# Reshaping a nanobody against a Streptomyces DUF1330 protein

Our target is a DUF1330 domain-containing protein from Streptomyces, and the sequence we use may be just one domain of it. The site we are looking at combines a helical surface with neighbouring strands, and it offers a mixture of hydrophobic, polar and charged side chains.

Here is the target: MPAYIIARSHLKDSSEESKRGMQEYVEAYLRVVEDHPHTHLAQGVVAEVLEGEPREGAYFIQEFPSKEAALEFYHSPEYQKAVAIRQRHSVTEMILVDGAFEYQAD

And here is the starting nanobody: EVQLQASGGGLVQPGGSLRLSCAASGIYSDLFDMSWYRQAPGKQREVVATITGSGGTDYQDSVEGRFTISRDMAKNTVYLQMNSLKPEDTAVYFCNAKPVGYDFVQYWGQGTQVTVSS

Modelled complex:
Amino acid sequence: MPAYIIARSHLKDSSEESKRGMQEYVEAYLRVVEDHPHTHLAQGVVAEVLEGEPREGAYFIQEFPSKEAALEFYHSPEYQKAVAIRQRHSVTEMILVDGAFEYQAD
Amino acid sequence: EVQLQASGGGLVQPGGSLRLSCAASGIYSDLFDMSWYRQAPGKQREVVATITGSGGTDYQDSVEGRFTISRDMAKNTVYLQMNSLKPEDTAVYFCNAKPVGYDFVQYWGQGTQVTVSS
């Protein structure tokens, strides 16, 4: 059953150091993704706030084949090296949502 | 590693056509806004055309109607079809990729020279 990593992220500041750091993160992420296939369902800044308070940053919705696959990716040593870079230069919220269930009516 | 390989430049007479290619590796081009820039000697590098991750296109006024940006998802390649070329289009052309949502991150290809002889 598919599962979803949903994230929101923005730079801590606009310094060249933070921009360069996030470039390093993107490169590290792209290398890791080869071993952990997933689909990007949405990525970008907010198109429109329909309700609630606006929040800074870009959103990402990534579909994984299963919750186990998503956790294997997130906890992989290779991705965790990238996480360290990302956390130094950005404010990120990241959650895992189970995307499928089978309803049993009895 | 992210790599953008631009090709297809050359020498052409005014009114001619060229097709530039930007082969991408290490990225998924539909998750990136892809652009062509150009830089003439002594000028600032300027954006010519952009194709967004969702497929929307945008053009500099001076090339609209003459240039077409497109993407081949199967080949992970972006094209710039340049028709009705003018001497003013002479420049080094560069492809550029920015992750959607992270526009402060960008990648550049090596330039390809386009020369339109008068």

Every structure and outcome you will meet is a computational estimate, and none has been measured. Numbering runs sequentially along each chain, with no antibody scheme applied.

In the starting model, the nanobody's CDR1 lies against target Leu30, Val33 and His40. Its CDR3 covers the helix from target Lys19 to Glu27 and reaches Ser9, Leu11, Gln43 and Phe60 on the strands. At each step we alter the best design so far, the incumbent, and compare the two.

## Step 1: Y28H/G53A

We begin with a pair of substitutions. Binder Tyr28, in CDR1, rests against target Val33, while Gly53, in CDR2, has no lasting contact with the target. Predicted binding after Y28H/G53A remains comparable, so we keep the starting design.

Neither new residue holds on to the target, and binder Tyr102 loses its contact with target Val26. Apparently the design can manage without the tyrosine at 28.

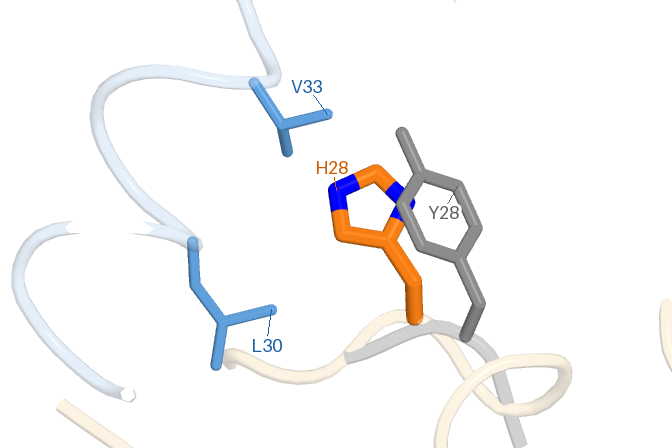
Y28H near target Leu30 and Val33, with the old side chain in gray, the new one in orange and target residues in blue. In every panel, a dashed line is a polar contact in that particular model; the text counts only contacts that most of the models share.

## Step 2: F32I

Also in CDR1, binder Phe32 leans on target Leu30. Computed affinity following F32I turns out lower, and we leave the substitution behind.

The variant cannot be placed on the target with confidence, so we have no new contacts to read. Isoleucine is hydrophobic too, but it is smaller and branches near the backbone. The position may need the reach and flat face of a ring.

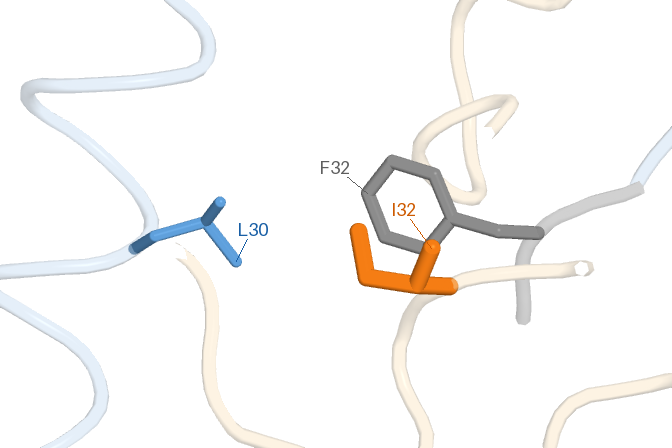
F32I beside target Leu30.

## Step 3: V100E/G101N

Now we move to CDR3. Binder Val100 sits against target Gln43 and makes a backbone hydrogen bond to it, while Gly101 just grazes target Gly44 and Ala58. The modelled effect of V100E/G101N is to reduce engagement, and the incumbent stays.

No reliable binding arrangement emerges. Glutamate could bring a charge into a snug spot, and asparagine could crowd a place where glycine fits. Since they arrive together, we cannot say which is responsible.

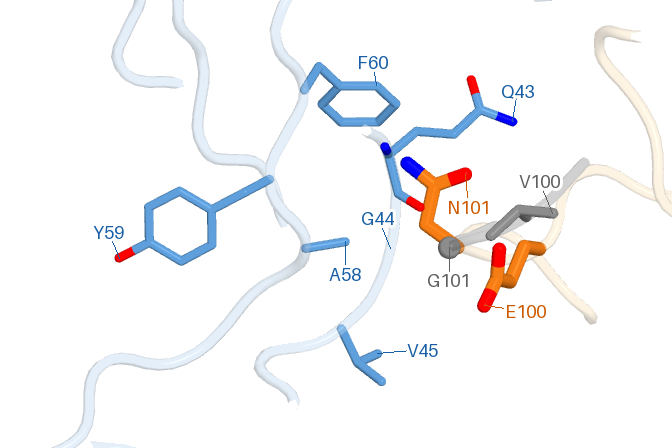
V100E/G101N with target Gln43, Gly44, Val45, Ala58, Tyr59 and Phe60.

## Step 4: L31D

Back in CDR1, binder Leu31 lies against target His40. In the prediction, L31D is a setback, and we do not keep it.

Here too the position of the nanobody becomes uncertain. A leucine can cover the face of a histidine ring, whereas aspartate is shorter and costly to take out of water. That suggests this contact depends on nonpolar surface.

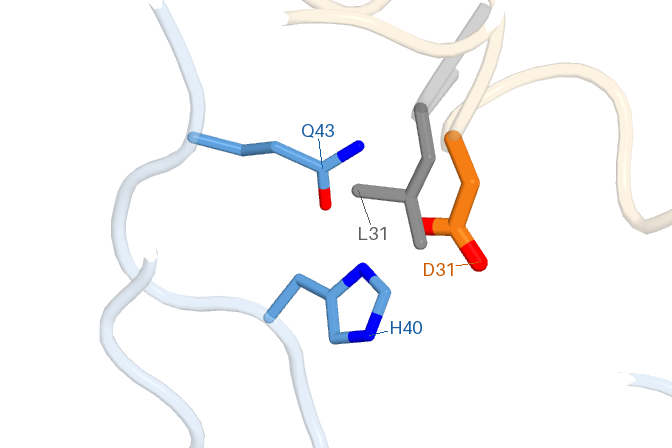
L31D near target His40 and Gln43.

## Step 5: G26Y

Binder Gly26, at the start of CDR1, only brushes target Leu30. Should the binder carry G26Y, its affinity is expected to hold steady, so the incumbent is unchanged.

The tyrosine does find a partner, target Glu34. Notice, though, that an extra contact need not bring a gain. This one probably lies too near the rim of the interface to matter much.

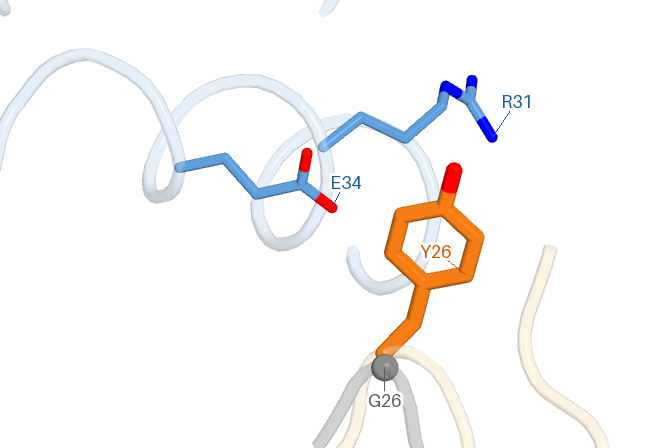
G26Y with target Arg31 and Glu34.

## Step 6: Y28H/S54N

We again replace binder Tyr28, the neighbour of target Val33, this time along with Ser54, a CDR2 residue that stays clear of the target. Modelled binding after Y28H/S54N is much as before, and neither substitution goes forward.

The histidine again gives up the Val33 contact, and the asparagine finds no partner. This supports the inference that tyrosine contributes little at position 28.

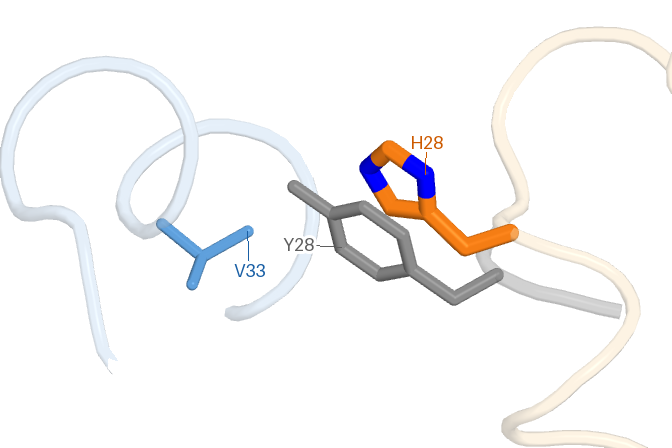
Y28H beside target Val33.

## Step 7: I27L

Binder Ile27, in CDR1, has no consistent partner on the target at this stage. Predicted affinity following I27L is essentially unchanged, and we keep isoleucine.

The leucine makes a glancing contact with target Leu30. The two side chains share their size and hydrophobic character, so moving the branch point presumably buries little extra surface.

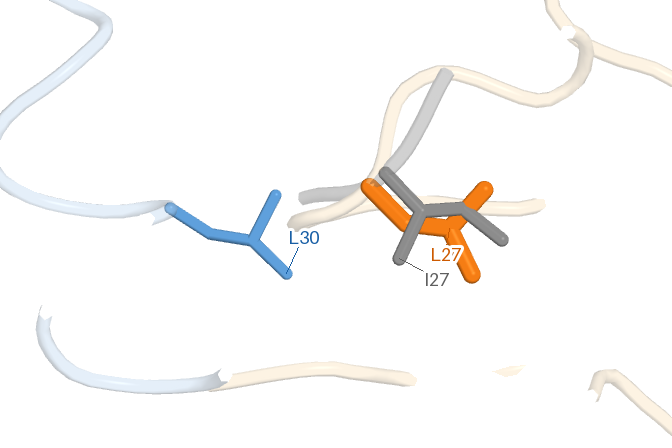
I27L near target Leu30.

## Step 8: G53A

Here we change only binder Gly53, which sits off the interface in CDR2. With G53A, computed engagement is comparable to the incumbent's, and the glycine stays.

Alanine does not reach the target either. The loop seems to have room for a methyl group, with nothing for it to meet.

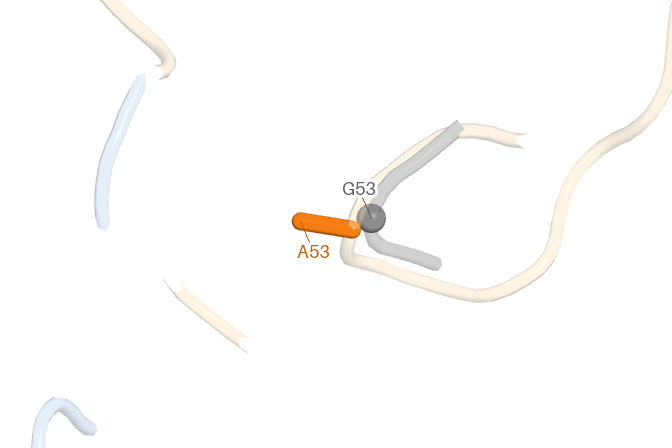
G53A, with no target residue close enough to be drawn.

## Step 9: Y28I

We return to binder Tyr28 and its contact with target Val33. By prediction, Y28I is an improvement, and this design becomes the incumbent.

The isoleucine keeps Val33 and also touches target Leu30. Both are aliphatic, and a compact, branched hydrocarbon plausibly fits against them better than a ring with polar atoms. That reading would also explain why histidine offers no advantage over tyrosine.

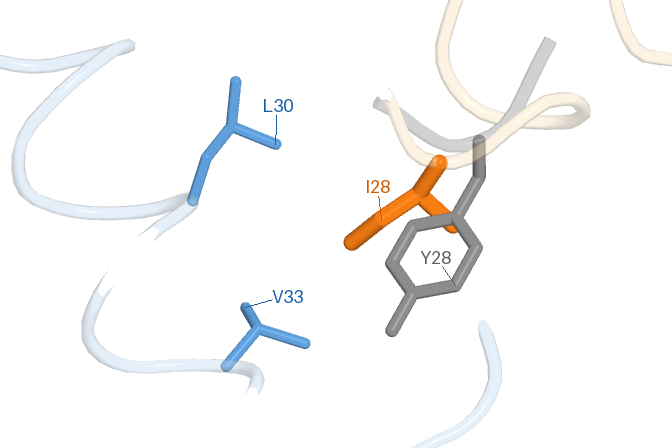
Y28I with target Leu30 and Val33.

## Step 10: G56R

With Ile28 in place, we turn to binder Gly56, a CDR2 residue that does not engage the target. Give the binder G56R and its affinity is expected to stay level, so we pass over it.

Even the long arginine side chain finds nothing to hold. Its charge most likely stays out in the solvent.

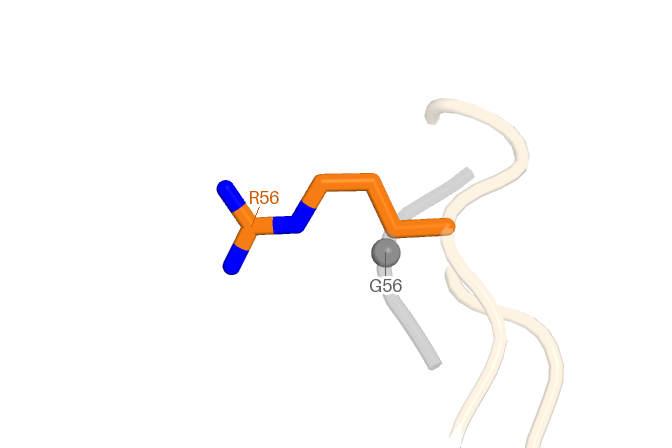
G56R, with no target residue near enough to appear.

## Step 11: Y107D

In the incumbent, binder Tyr107 of CDR3 lies along target Gln23 and forms a hydrogen bond with target Glu27. Predicted binding after Y107D deteriorates sharply, and the tyrosine stays.

The variant has no dependable placement on the target. Aspartate removes the ring that covers Gln23, and it would put a negative charge near Glu27. Either could hurt, and this step alone cannot separate them.

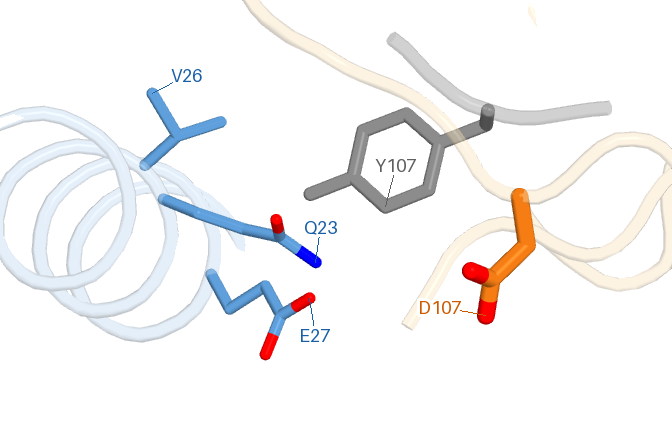
Y107D, with the variant laid onto the earlier design's pose, beside target Gln23, Val26 and Glu27.

## Step 12: D58N

Binder Asp58, in CDR2, makes no sustained contact with the target. Computed affinity following D58N comes out about the same, and we retain aspartate.

Asparagine is equally detached. The substitution removes a charge while preserving shape, and that charge appears to matter little to the target.

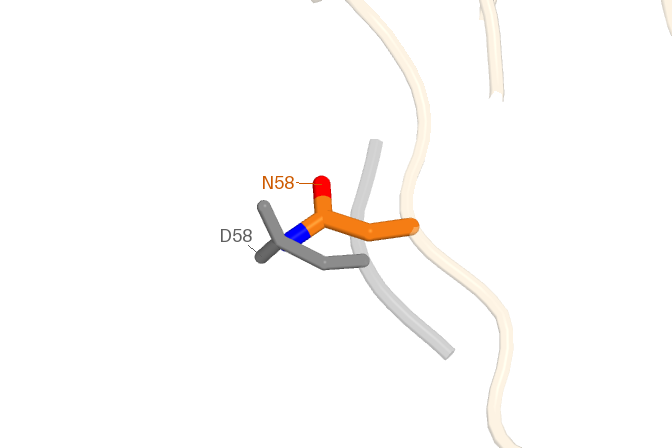
D58N, with no target residue within drawing range.

## Step 13: T52F/P99F

This step introduces phenylalanine in two loops. Binder Thr52, in CDR2, is away from the target, while Pro99, in CDR3, touches target Val26. The modelled effect of T52F/P99F is greatly improved engagement, and both substitutions join Y28I in the new incumbent.

Phe99 keeps Val26 and extends to target Phe60, while Phe52 makes no steady contact. The surroundings shift as well. Binder Tyr102 picks up target Ala58, binder Val105 meets target Val26, and Glu1 of the framework forms a salt bridge with target Arg31. Binder Ile28, meanwhile, lets go of target Leu30.

It is tempting to infer that Phe99 fills a hydrophobic space between helix and strand that proline cannot span. But neither substitution is tested alone, and Phe52 might act indirectly, so the credit belongs to the pair.

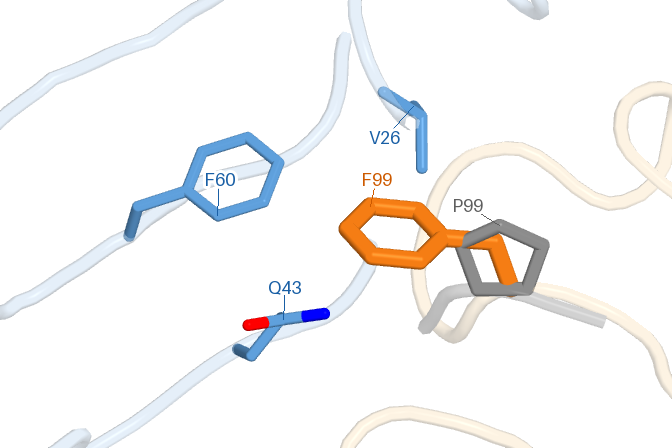
P99F with target Val26, Gln43 and Phe60.

## Step 14: G53A

Binder Gly53, still out of contact with the target, now has a phenylalanine next door. In this setting G53A is predicted to be a neutral change, and we do not adopt it.

The alanine remains off the interface. The salt bridge from binder Glu1 to target Arg31 disappears without an evident penalty, which suggests that it is a loose, dispensable interaction.

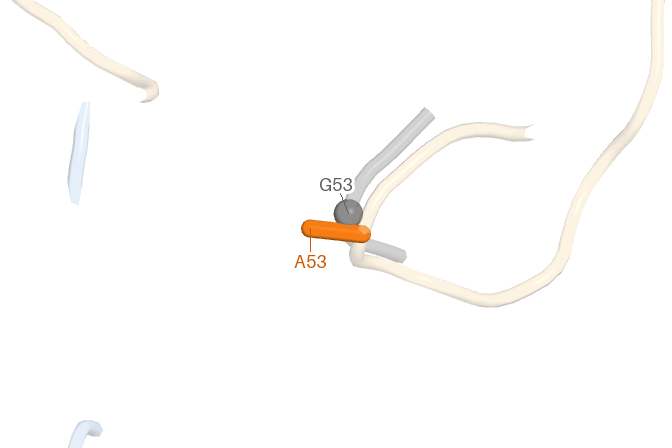
G53A in the updated design, with no target residue close enough to show.

## Step 15: S54N

Next comes binder Ser54 on its own, again with no target partner to begin with. If the binder carries S54N, its affinity is expected to hold, and the incumbent stands.

Asparagine gains no contact, as we might expect for a polar exchange away from the site. Once more the bridge between binder Glu1 and target Arg31 is lost at no apparent cost.

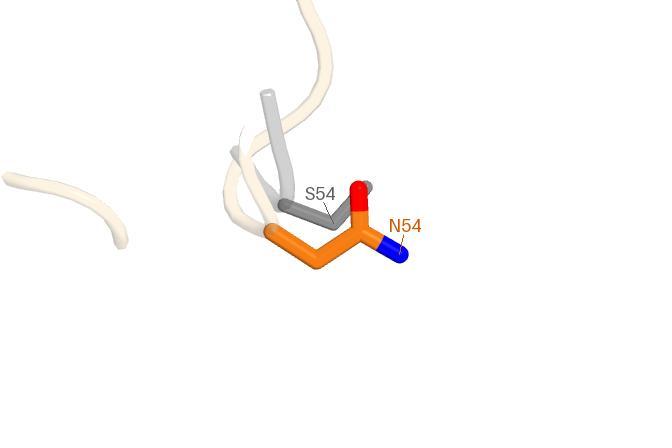
S54N, with no target residue nearby to draw.

## Step 16: Y107R

We revisit binder Tyr107, with its ring against target Gln23 and its hydrogen bond to target Glu27. Predicted binding after Y107R deteriorates severely, so we keep tyrosine.

Yet the arginine still touches Gln23, and it even forms a salt bridge with Glu27. Binder Glu1 loses target Arg31, but we have seen that happen harmlessly. The contacts therefore do not explain the drop. Since both charges fare badly here, my inference is that the position favors a rigid, neutral aromatic ring.

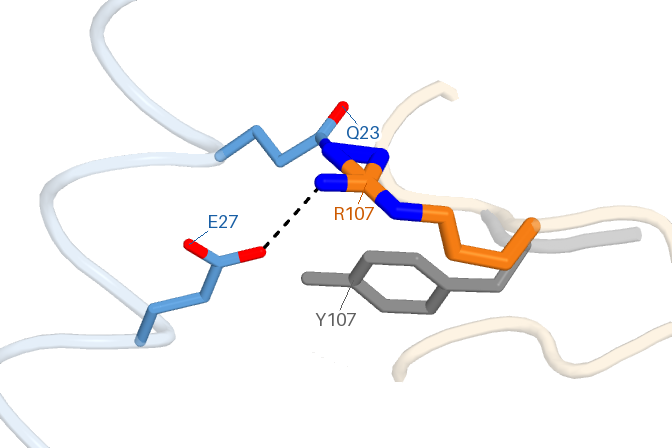
Y107R with target Gln23 and Glu27.

## Step 17: F104V

Binder Phe104, in CDR3, spans target Leu11, Lys19 and Met22. Computed affinity following F104V turns out lower, and the phenylalanine stays.

Valine reaches only Leu11. Binder Val105 picks up target Met22, but binder Phe99 loses target Phe60, binder Tyr102 loses target Val26, and the Glu1 salt bridge goes too. The large ring probably both fills its own space and helps seat the rest of the loop.

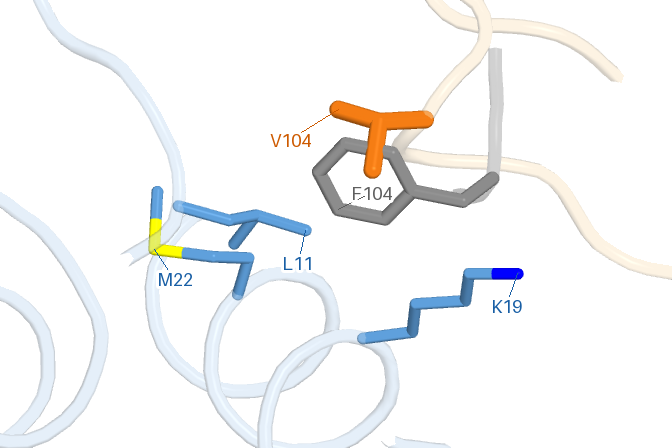
F104V with target Leu11, Lys19 and Met22.

## The resulting design

The best design overall carries Y28I/T52F/P99F. It is predicted to bind far better than the starting nanobody, although confidence in its modelled interface is only moderate.

Here is its sequence: EVQLQASGGGLVQPGGSLRLSCAASGIISDLFDMSWYRQAPGKQREVVATIFGSGGTDYQDSVEGRFTISRDMAKNTVYLQMNSLKPEDTAVYFCNAKFVGYDFVQYWGQGTQVTVSS

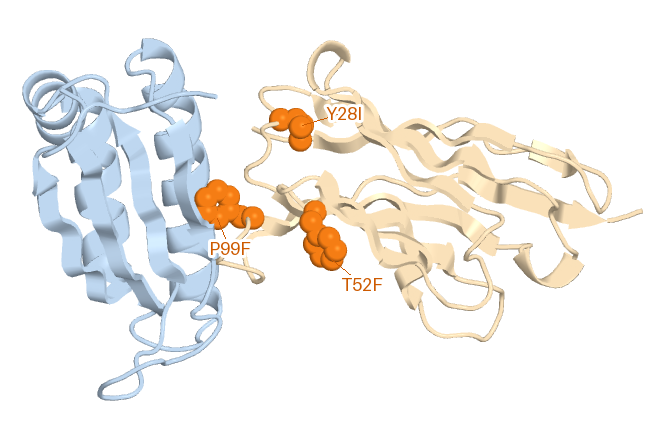
The whole final complex, with the target in pale blue, the binder in pale orange and the side chains that differ from the start as orange spheres.

## What this target wants from a binder

The predictions favor a CDR3 rich in aromatic side chains, laid over the hydrophobic surface between helix and strands. Binder Phe104 covers target Leu11, Lys19 and Met22, and Phe99, which arrives together with Phe52, joins target Val26 to Phe60. Binder Tyr107 supplies a ring for target Gln23 and a hydrogen bond for Glu27. Binder Tyr102 touches target Met22, Val26, Ala58 and Phe60 and hydrogen-bonds to Ser9, though we never test it by substitution. Keeping binder Val100 and Gly101 together, beside target Gln43, is also favored.

In CDR1, the models prefer hydrophobic side chains: leucine at 31 for target His40, phenylalanine at 32 for target Leu30, and isoleucine at 28, although its early contacts do not persist in the final model. The CDR2 substitutions tested alone make little difference.

What the predictions discourage is shrinking the rings at binder positions 32 and 104, putting aspartate at 31, or introducing either charge at 107, even when a salt bridge is on offer.